The surface that this nanobody covers on cob(III)alamin/cob(II)alamin reductase from Enterobacteriaceae consists mainly of a helical stretch, the strand beside it and the adjoining loops. It mixes small and branched nonpolar side chains with charged ones. The structures and the effects on binding described here all come from computation, not experiment.

Target sequence, possibly a single domain of the protein: MDTVLVNAAECEPMLKVDQQLMAQQADRLIRGLGYAMTATGAREGIIALKAKYAPAIAALTPRLPEWARLHILPDVYPAGDEVLTIWLATGRRVPPAALPVSVGVVVNNVQTVLNIARAVEQAIR

Starting nanobody: QVQLQESGGGLVQPGGSLRLSCAASGLTSTPDYMSWYRQAPGKERELVATTYVADGTIQYADSVKGRFTISRDNAKNTVSLQMNSLKPEDTAVYYCNLDFVRNGWLTPYWGQGTQVTVSS

Predicted starting complex, target first:
Amino acid sequence: MDTVLVNAAECEPMLKVDQQLMAQQADRLIRGLGYAMTATGAREGIIALKAKYAPAIAALTPRLPEWARLHILPDVYPAGDEVLTIWLATGRRVPPAALPVSVGVVVNNVQTVLNIARAVEQAIR
Amino acid sequence: QVQLQESGGGLVQPGGSLRLSCAASGLTSTPDYMSWYRQAPGKERELVATTYVADGTIQYADSVKGRFTISRDNAKNTVSLQMNSLKPEDTAVYYCNLDFVRNGWLTPYWGQGTQVTVSS
């Protein structure tokens, strides 16, 4: 794996929850991303989110390490299209009937990355 | 070259008011986001207020809601923060931030910061 992608552009019903989590727990999200990168051997982390998520973007921007970046999607971007999201964020095309790992990308949602941080940090107490 | 300069900081008594201003120069396009952040000694930089320029949506940190107001003057490329009912907890260096998005890439610009001290 060379990239961990956080897909924060999910369906409209979950939009408010993920936006609030990213804005409130930006530090934990970035730490969880780092843990996921270590576990997979990835060298880059990407958080993909819609342009209208201003509070989340504002919370993440000052905390981004050199190994992570935001990818800003248009506000009308179709939710749930992981193959398109991977292509827009990385320039890689997942082949038909293949998984993102086939092009070196691990995809996680916001809550999964936050849970990784909680699990790792509880284990090292 | 985009350059940001904050002004309006200073020493003020609890309950007082200050107005911060951020002058931007070198702009070739309208920013996508305009924000104010603050950083107290020994603490992480935190969001105070942000606006999404495309639709004018504004969000404040819970700790400043009802006391602070972000505004902007498109004609002068300035963003301001009116700070009322100041508390000692508001003591920090305040930073102006503009973000530009091109092809999904976000490029932030930061000012040098202006000190706000709330003390009797």
């Amino acid at each position: 794996m060379d990239t961990v992608l956080v897909n924060a552009a999910e369906c409209e019903p979950m939009l408010k929850v993920d936006q609030q989590l990213m804005a409130q727990q930006a530090d934990r999200l970035i730490r969880g991303l780092g843990y996921a990168m270590t576990a997979t051997g990835a060298r880059e982390g990407i958080i993909a989110l819609k342009a209208k998520y201003a509070p989340a973007i504002a919370a993440l921007t000052p905390r981004l390490p050199e190994w992570a970046r935001l990818h800003i999607l248009p506000d009308v971007y179709p939710a749930g299209d992981e193959v398109l999201t991977i292509w827009l964020a990385t320039g890689r095309r997942v082949p038909p009937a293949a998984l993102p790992v086939s092009v070196g990308v691990v995809v996680n949602n916001v809550q999964t990355v936050l849970n990784i941080a909680r699990a790792v940090e509880q284990a090292i107490r | 070259q985009v350059q940001l300069q904050e002004s309006g900081g200073g020493l003020v008594q609890p309950g007082g008011s200050l107005r911060l201003s951020c002058a931007a120069s070198g702009l070739t396009s309208t920013p996508d986001y305009m924000s104010w952040y603050r950083q107290a000694p020994g603490k992480e930089r935190e969001l105070v207020a942000t606006t999404y320029v495309a639709d004018g949506t504004i969000q404040y940190a819970d700790s400043v809601k009802g006391r602070f107001t972000i505004s902007r003057d498109n004609a002068k490329n300035t963003v301001s923060l009116q700070m009322n009912s100041l508390k000692p907890e508001d003591t920090a260096v305040y930073y102006c931030n503009l973000d530009f998005v091109r092809n999904g890439w976000l490029t932030p610009y930061w000012g040098q910061g202006t000190q706000v001290t709330v003390s009797s």

Residues are numbered sequentially along each chain, without an antibody numbering scheme. On the target, the helical stretch includes Ala54, Ile57, Ala58, Thr61 and Pro62, the strand includes Arg69 to Ile72, and the loops contribute Ala51, Lys52 and Asp75. Each candidate is compared with the parent sequence, meaning the best design so far. The first parent is the starting nanobody, which cannot be placed on the target with confidence.

The first candidate carries Y33P in CDR1, replacing a tyrosine whose partners are unknown because the parent's pose is uncertain. The modelled interaction gets weaker. The variant has no reliable pose either, so contacts offer no explanation, although proline generally restricts a loop's backbone and removes a hydrogen-bond donor.

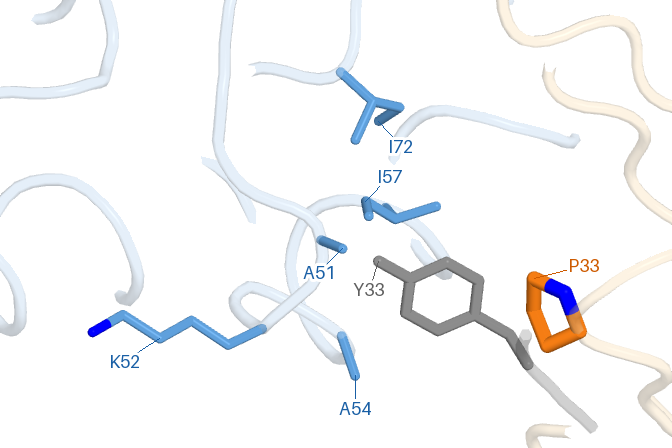
Y33P, with the old side chain in gray, the new one in orange and target Ala51, Lys52, Ala54, Ile57 and Ile72 in blue. Throughout, dashed lines are the polar contacts of just the one model drawn; a bond that most other predictions lack is treated as absent in the text.

Y33I exchanges the same tyrosine for a branched, nonpolar isoleucine. The predicted effect is negative, and the placement stays uncertain. Since two quite different replacements both lose ground, the tyrosine's ring or hydroxyl may be useful.

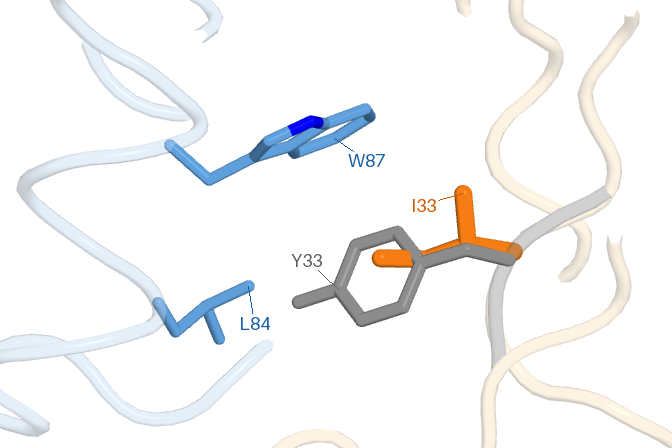
Y33I with target Leu84 and Trp87, the old binder laid onto the new pose.

In CDR3, N103K puts a long, positively charged lysine in place of an asparagine with no established contacts. Predicted binding is essentially unchanged, and the parent stays. This variant can be placed on the target, but Lys103 only grazes target His71, probably too lightly to matter.

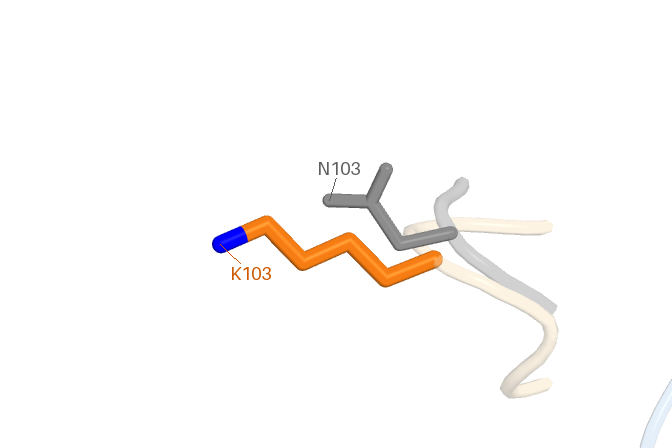
N103K, with no target residue close enough to draw.

V101L lengthens a CDR3 valine, whose surroundings are also unresolved, by one carbon. The result is a weaker modelled interaction. Leucine keeps the nonpolar character while changing the shape, but without a trustworthy pose the loss cannot be traced to a contact.

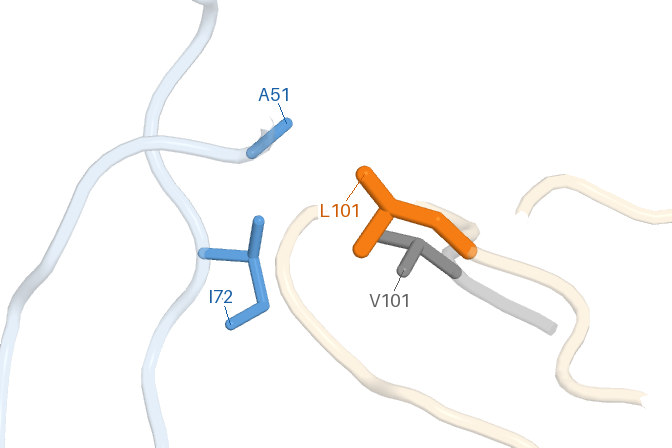
V101L with target Ala51 and Ile72.

G104Y adds a large aromatic side chain to a CDR3 glycine that has no assignable partner in the parent. Its predicted effect is negative. The pose remains unsettled, so it is only a guess that the loop needs the small size or backbone freedom of glycine.

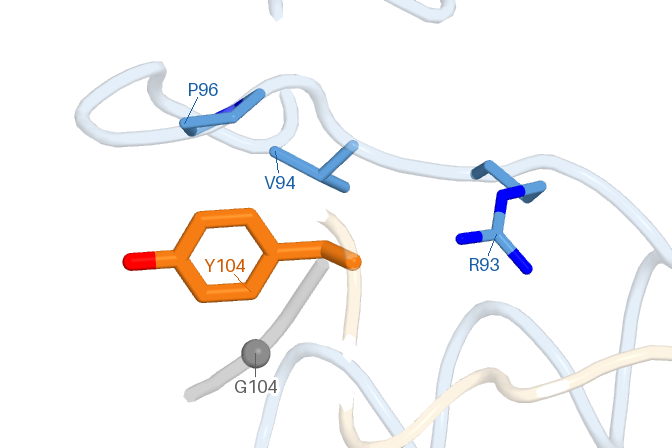
G104Y with target Arg93, Val94 and Pro96, the old binder laid onto the new pose.

Next door, W105T trades a bulky tryptophan, likewise without defined contacts, for a small polar threonine. The modelled interaction gets stronger, and this candidate becomes the parent sequence. The nanobody now has a pose from which contacts can be read. Thr105 itself makes no consistent contact with the target, however, so the gain has no direct explanation and may reflect how CDR3 settles as a whole.

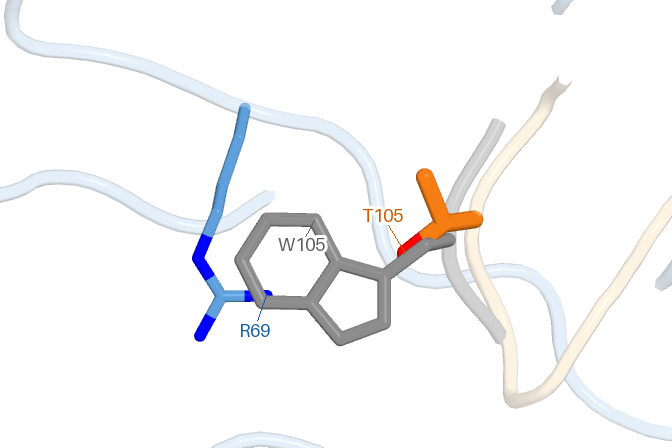
W105T with target Arg69.

N103K is now tested on the new parent, where Asn103 just brushes target His71. The predicted effect is neutral, and the mutation is not kept. Lysine makes the same marginal contact, which suggests a position at the rim of the interface where a positive charge finds no partner.

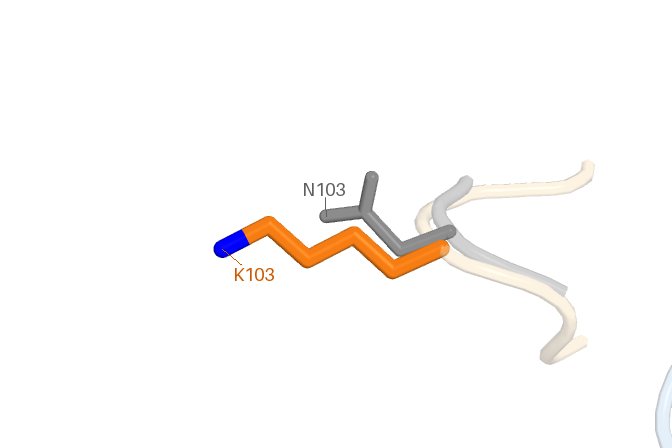
N103K in the Thr105 background, with no target residue near enough to show.

Y52R changes a CDR2 tyrosine that rests against target Ala51 and Lys52 and hydrogen-bonds to target Asp75. The modelled interaction becomes much stronger, and the mutation is carried forward. Arg52 preserves the packing and forms a salt bridge with Asp75. Arginine probably suits this spot because its hydrocarbon stem can lie along the loop while its charged tip meets the carboxylate. Framework Tyr37 of the binder also gains a hydrogen bond to the backbone of target Ala58 and packing against Ala58 and Pro62, so better seating on the helix may contribute.

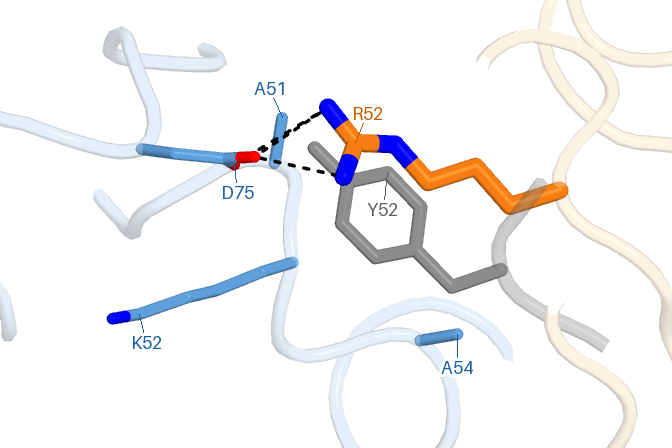
Y52R with target Ala51, Lys52, Ala54 and Asp75.

D99S removes the negative charge from a CDR3 position that lightly touches target Ile57 and Thr61. The predicted effect is positive, and Ser99 joins Arg52 and Thr105 in the parent sequence. The serine only skims Thr61, but binder Leu106 now settles against both Ile57 and Thr61. A likely reading is that a carboxylate is costly to shield from water here, and that a smaller, neutral residue lets the nearby leucine close onto the helix.

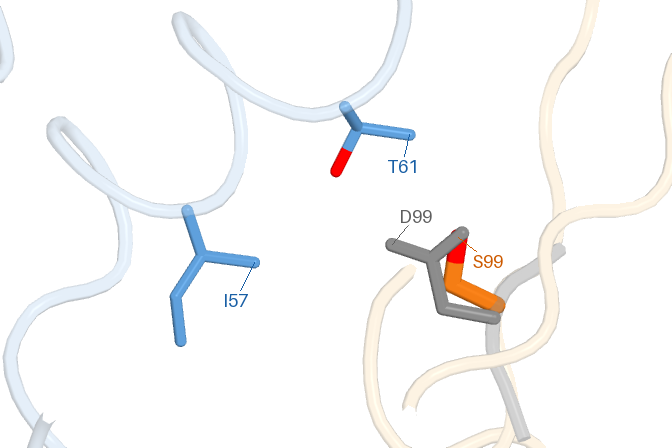
D99S with target Ile57 and Thr61.

L106V shortens that CDR3 leucine, which contacts target Ile57 and Thr61 on the helix and Leu70 and Ile72 on the strand, and shares a backbone hydrogen bond with Leu70. This weakens the modelled interaction. Val106 still meets Leu70 and Ile72 but loses the helix and the backbone bond. A hydrogen bond that binder Thr105 makes to target Arg69 in the current parent also disappears. Valine appears too short to span helix and strand.

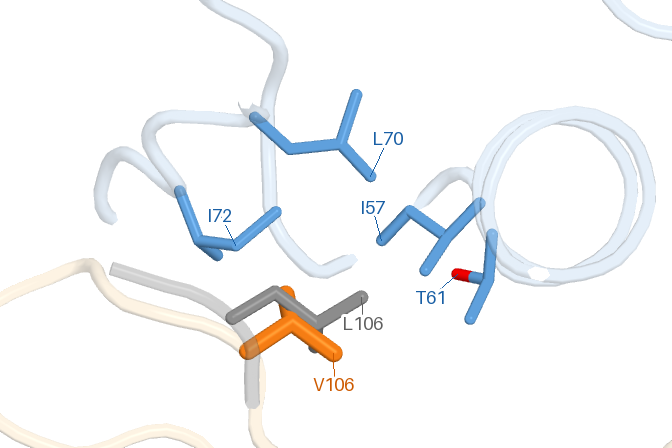
L106V with target Ile57, Thr61, Leu70 and Ile72.

V101Y introduces an aromatic ring where the parent's valine sits against target Ile72. The predicted effect is strongly negative. The nanobody can no longer be positioned reliably, perhaps because the space beside the strand cannot accommodate so large a side chain.

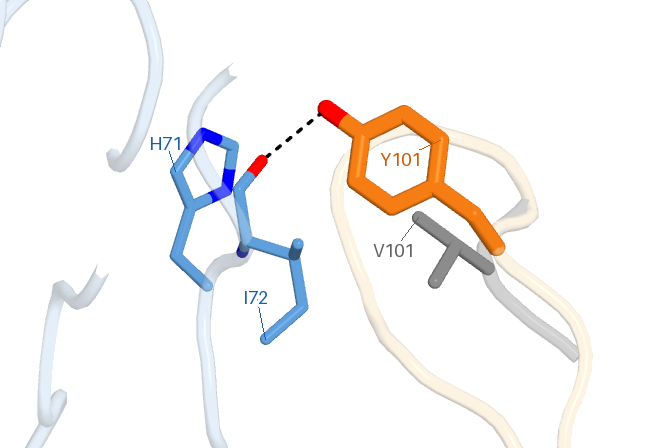
V101Y with target His71 and Ile72.

Y33K returns to CDR1, where Tyr33 can now be seen lying against target Ala54 and Ile57 and hydrogen-bonding to the backbone of Ala51. The modelled interaction gets far weaker, and the pose becomes uncertain. Lysine would bring a charge to a largely nonpolar patch. Like proline and isoleucine, it also lacks the combination of flat ring and hydroxyl that seems to fit here.

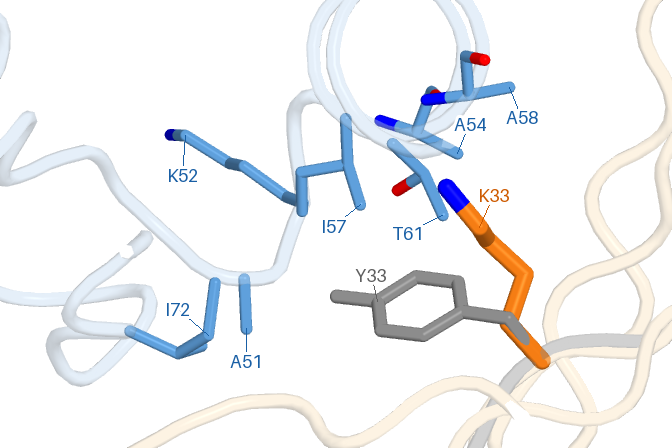
Y33K laid onto the earlier design's pose, with target residues including Ala51, Ala54 and Ile57.

T105W restores the original tryptophan in place of the threonine that hydrogen-bonds to target Arg69. The modelled interaction holds about level, so threonine stays. Trp105 spreads over target Ile46, Arg69, Leu70, His71 and Ala89, while binder Leu106 loses contact with Thr61, and these gains and losses may cancel. The earlier advantage of threonine seems to depend on context, since it is not evident with Arg52 and Ser99 present.

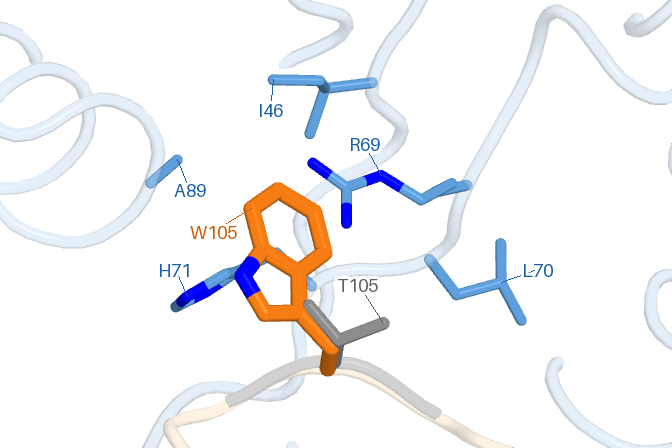
T105W with target Ile46, Arg69, Leu70, His71 and Ala89.

V101M replaces the compact valine next to target Ile72 with a longer, flexible methionine. The predicted effect is large and negative. Met101 still reaches Ile72, and binder Arg45 gains contact with target Pro62, but binder Leu106 comes away from Ile57 and Thr61. The extra length plausibly shifts CDR3 off the helix, in keeping with the losses for leucine and tyrosine, both also larger than valine.

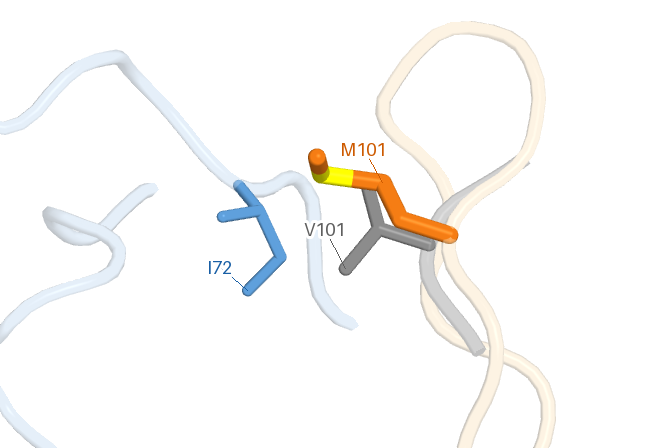
V101M with target Ile72.

With L106T, a short polar side chain takes the place of the leucine that bridges the target's helix and strand. The modelled interaction weakens sharply. Thr106 retains only the contact with target Ile72, and the bond from binder Thr105 to Arg69 is lost. A new backbone hydrogen bond between binder Arg45 and target Arg63 does not compensate. Threonine resembles valine in shape, so its greater cost suggests that polarity adds a penalty to the lack of reach.

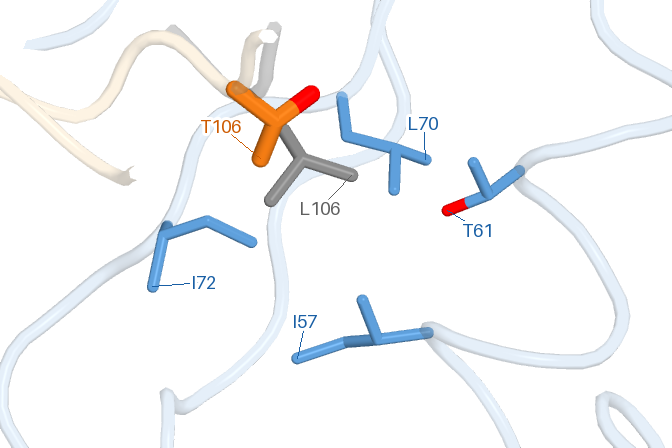
L106T with target Ile57, Thr61, Leu70 and Ile72.

N103G strips away the asparagine side chain at the position that grazes target His71. There is no appreciable predicted effect, and the parent is retained. Gly103 stays in equally faint contact with His71. With asparagine, lysine and glycine performing alike, this side chain probably contributes little.

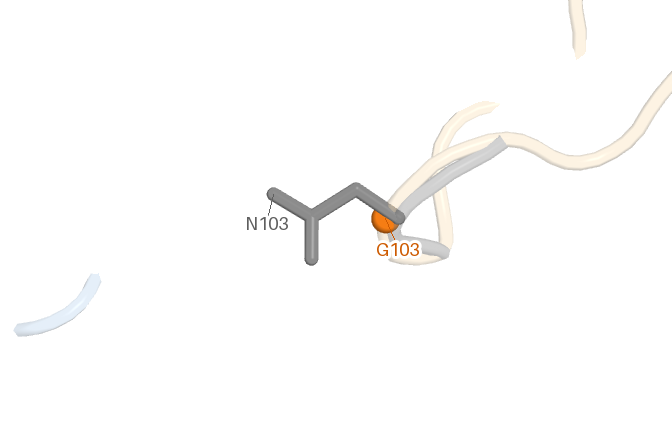
N103G, with no target residue within drawing distance.

G104N gives a polar side chain to the glycine whose backbone hydrogen-bonds to that of target Ile72. The modelled interaction gets weaker. Asn104 keeps that bond, adds another to the Ile72 backbone and leans on target His71. Further along CDR3, however, Thr105 loses its bond to target Arg69 and Leu106 its backbone bond to Leu70. A side chain here may disturb the loop's alignment with the strand, which would also fit the result for tyrosine.

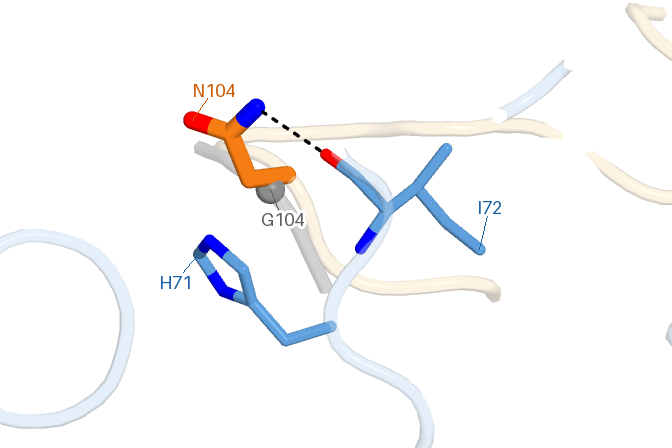
G104N with target His71 and Ile72.

The best design overall combines Y52R, D99S and W105T. Its modelled interaction is far stronger than that of the starting nanobody, and its interface is predicted with confidence.

Final sequence: QVQLQESGGGLVQPGGSLRLSCAASGLTSTPDYMSWYRQAPGKERELVATTRVADGTIQYADSVKGRFTISRDNAKNTVSLQMNSLKPEDTAVYYCNLSFVRNGTLTPYWGQGTQVTVSS

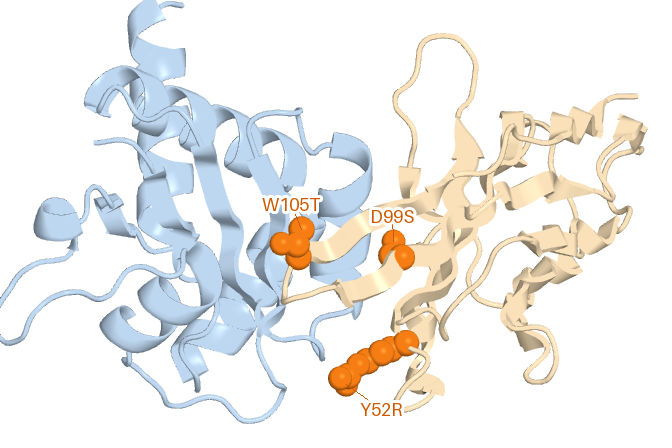
The final complex, with the target in pale blue, the binder in pale orange and the side chains changed by Y52R, D99S and W105T as orange spheres.

Against this target, the predictions favor a binder that covers the nonpolar surface between helix and strand while pairing its CDR3 backbone with the strand. Binder Leu106 does both, with the reach to join target Ile57 and Thr61 to Leu70 and Ile72. It is best supported by a compact valine at 101, glycine at 104 and a small, neutral serine at 99. Outside CDR3, the preferred residues are tyrosine at 33, for packing and a hydrogen bond to the target backbone, and arginine at 52, opposite target Asp75. Binder Tyr37, Leu47, Thr50 and Trp110 add contacts around target Ala58 and Pro62, though no candidate tests them.

Binder position 103 tolerates the alternatives tried, and 105 accepts threonine or tryptophan once Arg52 and Ser99 are in place. The changes to avoid, on these predictions, are replacing Tyr33, restoring the acid at 99, enlarging Val101, adding a side chain at 104, and making 106 shorter or polar. Even a mutation that adds contacts is disfavored when it loosens the fit of CDR3 along the strand.